Mutations in a minibinder against a Hymenobacter HigB toxin

Target, a type II toxin-antitoxin HigB family toxin: MVVLAKAAVKEAAIRYPSCAKALNEWYDVTRAANWKDFLAVKQTYRNTDYVAPDRLVFDVCGNRLRVITLVHFSTRTLYILFIGTHADYDKLDVSAL

Starting binder, 75 residues: SARKAELRKKRREILQPLRELRRKVRKSGNPSRIKLYRQILKEAIPLLRRLAAEAGDEDEEDEEILELEEEDEED

The target's site combined strand residues, including Leu4, Leu70, His72, Tyr79 and Leu81, with a helical stretch from Lys6 to Glu11. Ser74, Thr75, Arg55 and the terminal Leu97 also lay within it. The binder met this surface with helices 1 and 2. All structures and binding outcomes here were computed, not measured. Each step mutated the running best, initially the starting binder, and was compared with it.

Step 1. Glu13→Asp and Glu43→Val were made together. Glu13 had hydrogen-bonded to target Ser74, while Glu43 lay against target Ala5 and Lys6 and hydrogen-bonded to the backbone of Lys6 and Ala7. Computed binding went down sharply, and no reliable pose emerged. Valine cannot make those side-chain hydrogen bonds, a plausible cause, though the shorter Asp13 may have contributed.

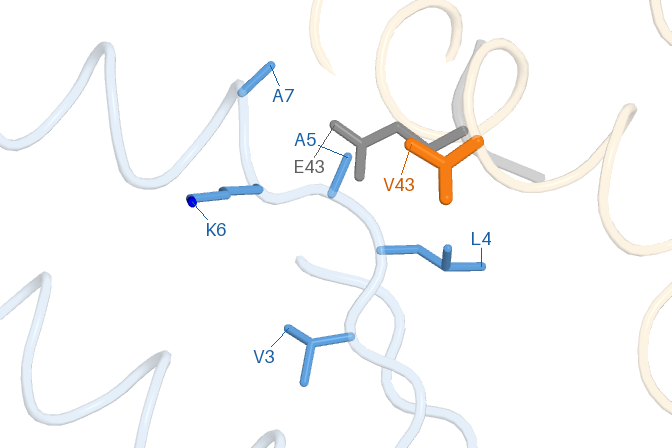
Glu43→Val beside target Val3 to Ala7, with the old side chain gray, the new one orange and target residues blue. Dashes in these pictures mark polar contacts in a single prediction; the text counts only contacts that most of the models share.

Step 2. Gln39→Leu replaced a helix 2 residue that rested on target Ala7 and Ala8 and hydrogen-bonded to Glu11. Predicted binding was essentially unchanged, and the starting binder remained the running best. Leucine covered both alanines without the hydrogen bond, suggesting that bond was dispensable.

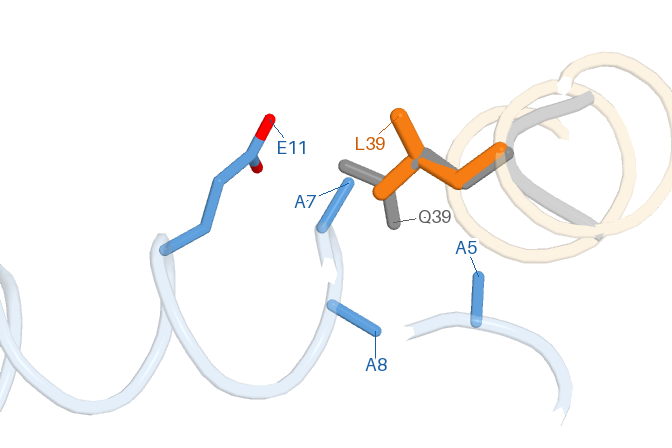
Gln39→Leu with target Ala5, Ala7, Ala8 and Glu11.

Step 3. Arg33→Phe, at a contact with target Leu97, was paired with Gln39→Arg, over target Ala7, Ala8 and Glu11. The result was a far poorer predicted binder. Phe33 still met Leu97, and Arg39 formed a salt bridge with Glu11 but left the alanines. Binder Leu21 also lost target Leu81. The new charge pair may not have repaid the lost nonpolar contact, but neither mutation was tested alone.

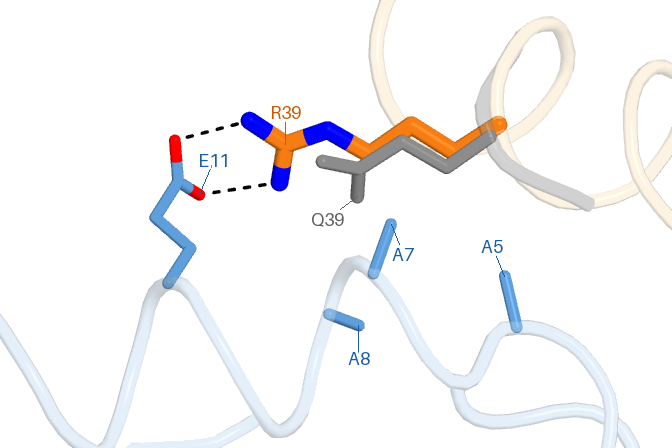
Gln39→Arg with target Ala5, Ala7, Ala8 and Glu11.

Step 4. Pro17→Val changed a helix 1 residue seated against target Leu70, His72 and Tyr79. Computed binding went up, and this variant became the running best. Valine kept the same partners. Binder Lys10 gained contact with target Thr75, while binder Ile14 lost a backbone hydrogen bond with target Tyr79. Proline lacks an amide hydrogen and disrupts helices, so valine probably let helix 1 settle better while keeping a compact nonpolar group there.

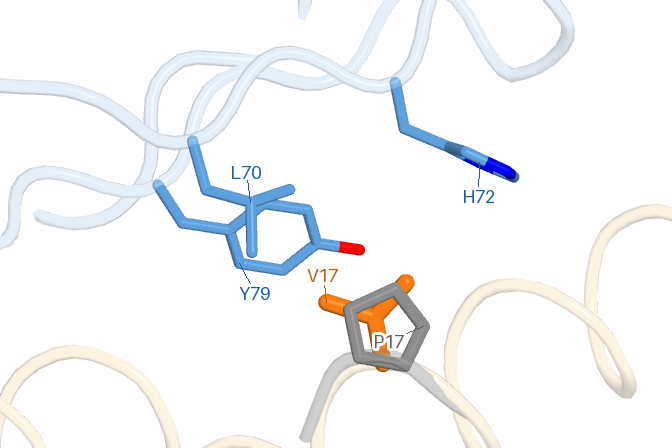
Pro17→Val with target Leu70, His72 and Tyr79.

Step 5. Glu13→Gly removed a side chain that now touched target His72 and Thr75 as well as hydrogen-bonding to Ser74. The calculation showed no clear preference, so the running best stood. Glycine only grazed His72 and Thr75, and binder Leu18 lost target Tyr79. The Ser74 bond apparently contributed little.

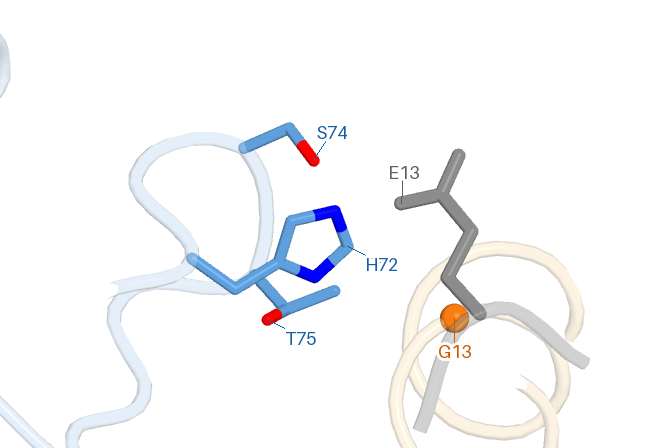
Glu13→Gly with target His72, Ser74 and Thr75.

Step 6. Ile14→Val shortened the helix 1 side chain lying against target Thr75. This was computed to be unfavorable. Valine lost Thr75 and only brushed target Tyr79, and binder Leu18 again came away from Tyr79. The smaller residue was probably too short to span the gap.

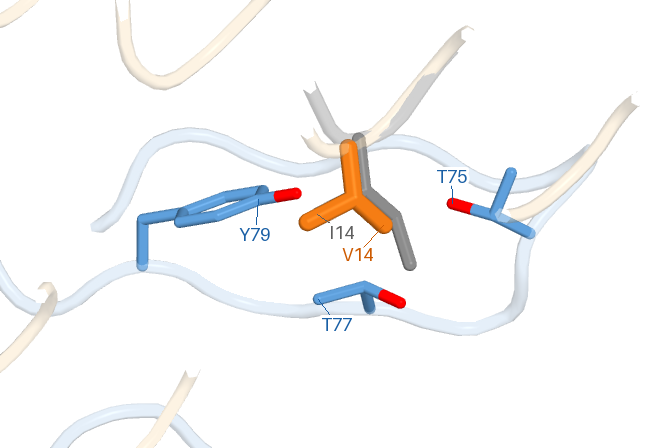
Ile14→Val with target Thr75, Thr77 and Tyr79.

Step 7. Leu21→Met was combined with Glu43→Leu. Leu21 had by now nestled against target Leu70, Tyr79 and Leu81, and Glu43 still bonded to the backbone of target Lys6 and Ala7. A large predicted loss followed, with no dependable placement of the binder. As in step 1, a nonpolar residue at 43 may have left backbone groups without partners, although an effect of Met21 could not be excluded.

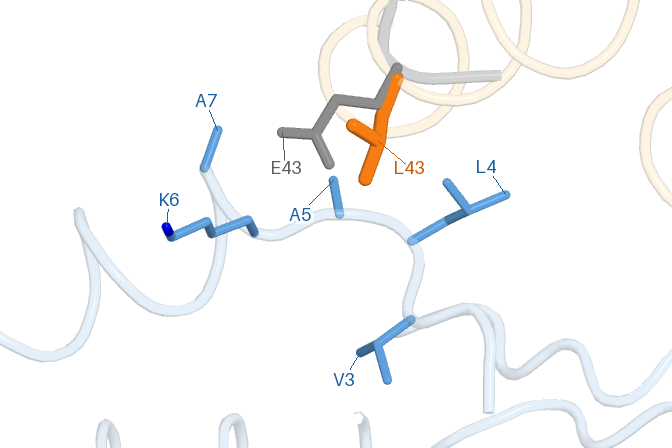
Glu43→Leu, with the variant laid onto the earlier design's pose, beside target Val3 to Ala7.

Step 8. Leu21→Val altered the same contact with target Leu70, Tyr79 and Leu81, this time alone. Computed binding held about level, and the mutation was not kept. Valine reached only Leu81, so a smaller aliphatic residue seemed to suffice.

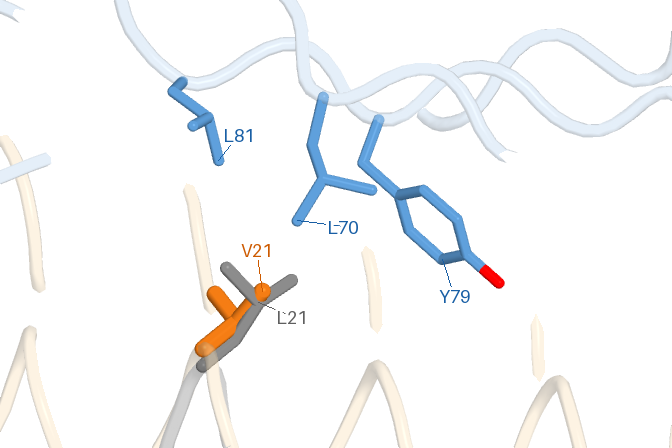
Leu21→Val with target Leu70, Tyr79 and Leu81.

Step 9. Lys24→Leu removed a positive charge near target Arg55, and Glu43→Gln changed the group bonded to the backbone of target Lys6 and Ala7. The pair brought neither a predicted gain nor a loss and was set aside. Leu24 made only glancing contact with target Arg55 and Leu97. Gln43 lay against target Leu4 and Ala5 and hydrogen-bonded to the backbone of Val3 and Lys6. This suggested that backbone bonding mattered more than negative charge at 43, though Leu24 could have masked a cost.

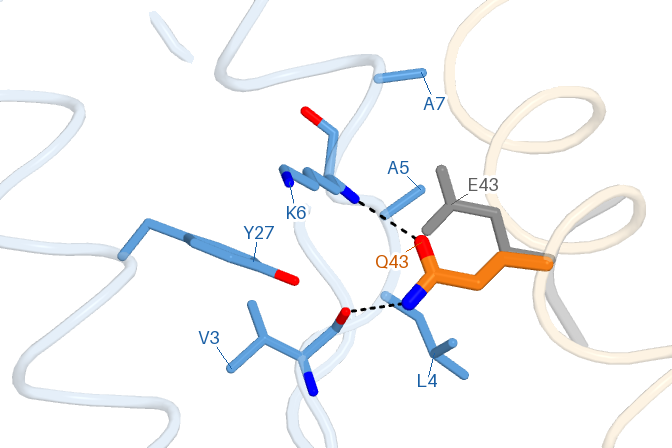
Glu43→Gln with target Val3 to Ala7 and Tyr27.

Step 10. Gln39→Leu was tried again, now alongside Val17, at the contact with target Ala7, Ala8 and Glu11. Predicted binding hardly moved, and glutamine stayed. Leucine once more kept the alanines and gave up the Glu11 hydrogen bond, consistent with step 2.

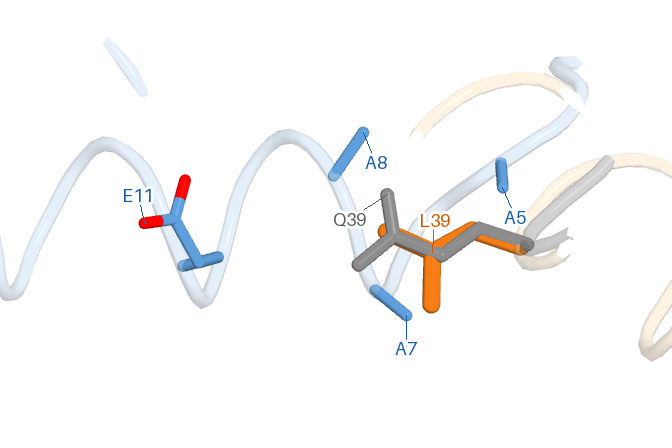
Gln39→Leu beside target Ala5, Ala7, Ala8 and Glu11.

Step 11. Leu18→Gln came with Leu47→Ile. Leu18 had rested on target Tyr79, whereas Leu47, in helix 2, scarcely reached target Val2. The calculation disfavored the pair. Ile47 met target Leu4, and binder Leu36 and Tyr37 gained target Ala8 and Leu81, respectively. Gln18, however, had no lasting contact, and binder Glu13 and Val17 lost target His72 as Ile14 lost Thr75. Helix 1 may have loosened, though neither mutation could be blamed individually.

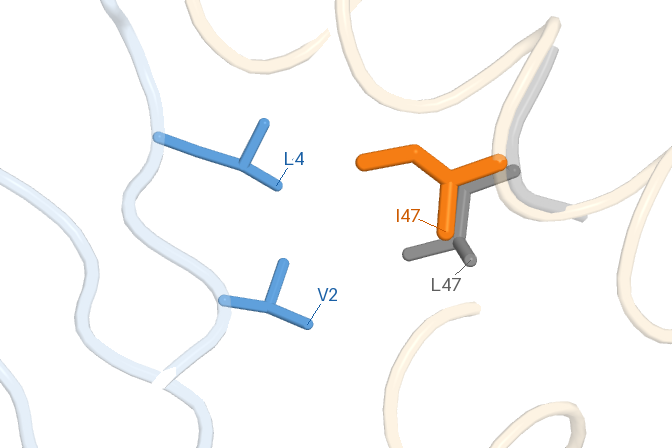
Leu47→Ile with target Val2 and Leu4.

Step 12. Gln39→Glu and Ile40→Leu changed neighbors in helix 2. Gln39 had touched target Ala7, Ala8 and Glu11, and Ile40 target Leu4 and Tyr79. The variant was a poorer predicted binder. Leu40 kept its partners and added Ala5, while Glu39 lost Ala8 and placed a negative charge beside Glu11. Repulsion was a plausible cause, but binder residues 13, 14 and 18 also lost contacts, and Leu40 may have played a part.

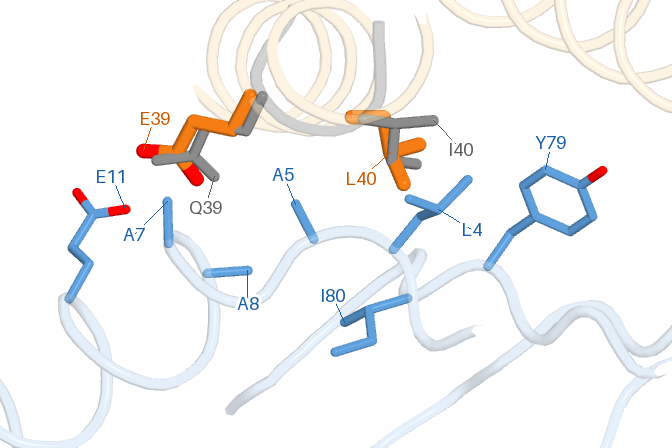
Ile40→Leu and Gln39→Glu with target Leu4, Ala5, Ala7, Ala8, Glu11, Tyr79 and Ile80.

Step 13. Glu43→Lys reversed the charge of the residue bonded to the backbone of target Lys6 and Ala7. Computed binding went down. Lysine made neither hydrogen bond and only skimmed target Leu4 and Ala5. Backbone amides at the start of a helix tend to want an acceptor, which glutamate and glutamine offer and lysine, valine and leucine side chains do not. That would fit every variant tried here.

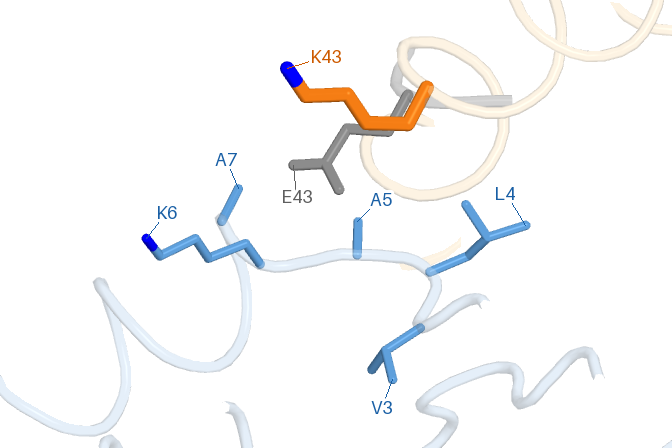
Glu43→Lys with target Val3 to Ala7.

Step 14. Ile14→Tyr, at the contact with target Thr75, was joined by Leu21→Ile, against target Leu70, Tyr79 and Leu81. The calculation favored the combination, which became the running best. Tyr14 spread across target Thr75, Thr77 and Tyr79 and hydrogen-bonded to Thr77, while Ile21 kept leucine's partners. Binder Lys24 gained a hydrogen bond to the backbone of target Ser95, and Lys10 lost Thr75. Tyrosine's reach offered a likely explanation, consistent with valine's shortfall in step 6, but its share was not isolated.

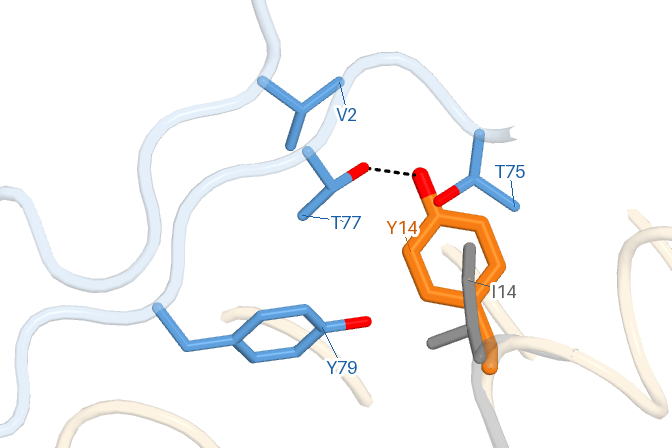
Ile14→Tyr with target Val2, Thr75, Thr77 and Tyr79.

Step 15. Gln16→Arg lengthened a helix 1 residue that had no persistent target contact. The change was computed to be about neutral and was not carried forward. Arginine hydrogen-bonded to target His72, but such a bond at the rim probably gained little over bonding to water.

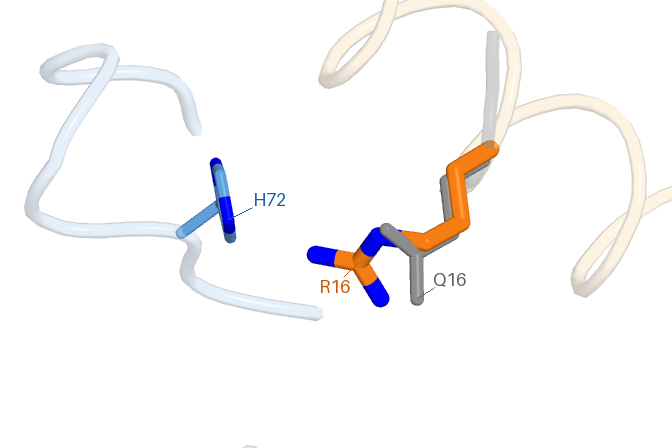
Gln16→Arg with target His72.

Step 16. Lys24→Arg was paired with Lys35→His. Lys24 had sat near target Arg55, touching Leu97 and bonding to the Ser95 backbone, and Lys35 had formed a salt bridge with target Glu11. Computed binding stayed much the same, as did the running best. Arg24 lost the Ser95 bond but remained by Arg55 and Leu97. His35 leaned on Glu11 and hydrogen-bonded to it, perhaps substituting for the salt bridge.

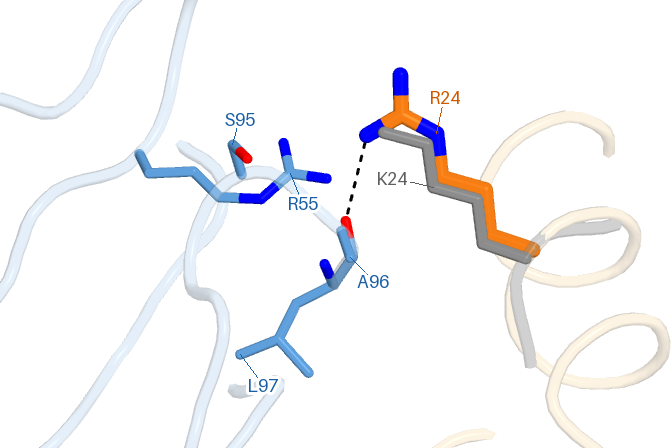
Lys24→Arg with target Arg55, Ser95, Ala96 and Leu97.

Step 17. Lys35→His and Gln39→Leu replaced the residues that met target Glu11 through a salt bridge and a hydrogen bond, respectively. The variant was neither a better nor a poorer predicted binder and was not kept. His35 touched and hydrogen-bonded to Glu11, while Leu39 covered target Ala7 and Ala8. Glu11 seemed undemanding about its polar partners.

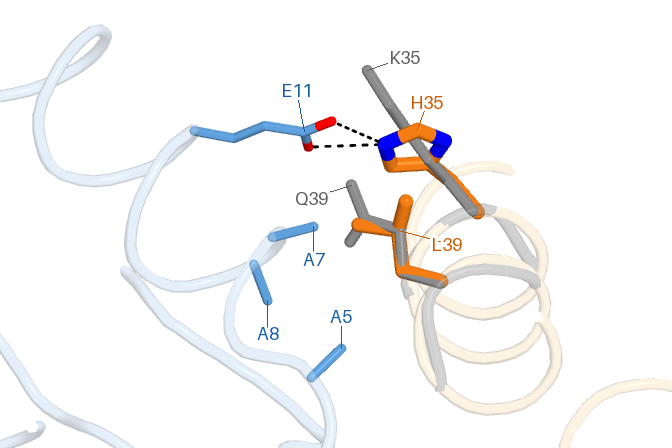
Gln39→Leu and Lys35→His with target Ala5, Ala7, Ala8 and Glu11.

The best design was that of step 14, carrying Pro17→Val, Ile14→Tyr and Leu21→Ile. It was a far better predicted binder than the start, with a confidently modelled interface.

Final binder: SARKAELRKKRREYLQVLREIRRKVRKSGNPSRIKLYRQILKEAIPLLRRLAAEAGDEDEEDEEILELEEEDEED

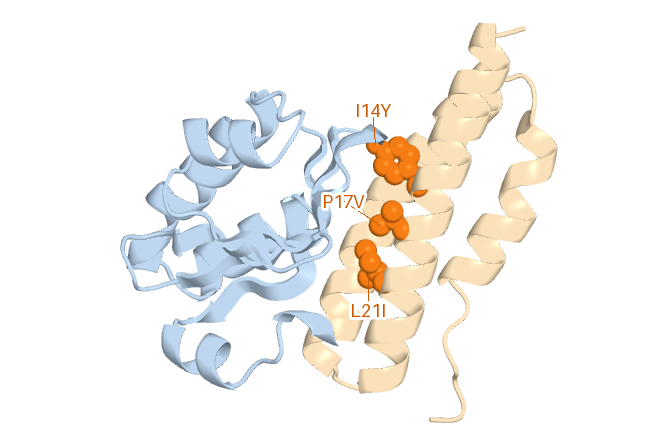
The final complex, with the target pale blue, the binder pale orange and side chains that differ from the start as orange spheres.

The predictions favored a binder that covered the target's Leu70, Tyr79 and Leu81 surface with nonpolar side chains: valine rather than proline at binder position 17, and an aliphatic residue at 21. Binder Leu18, Leu36 and Ile40 completed that cover, though none was varied alone. At 14, the calculation favored tyrosine reaching target Thr75, Thr77 and Tyr79, tested together with Ile21, and disfavored shrinking to valine.

In helix 2, the predictions favored a hydrogen-bond acceptor at binder position 43, glutamate or apparently glutamine, for the backbone around target Lys6. Position 39 accepted glutamine or leucine over target Ala7 and Ala8. Polar contacts from binder positions 13, 16, 24 and 35 looked adjustable, with little computed benefit from the changes tried. On these predictions, lysine at 43 was to be avoided, as were, on the weaker evidence of paired mutations, nonpolar residues at 43, charged residues at 39 and a polar residue at 18.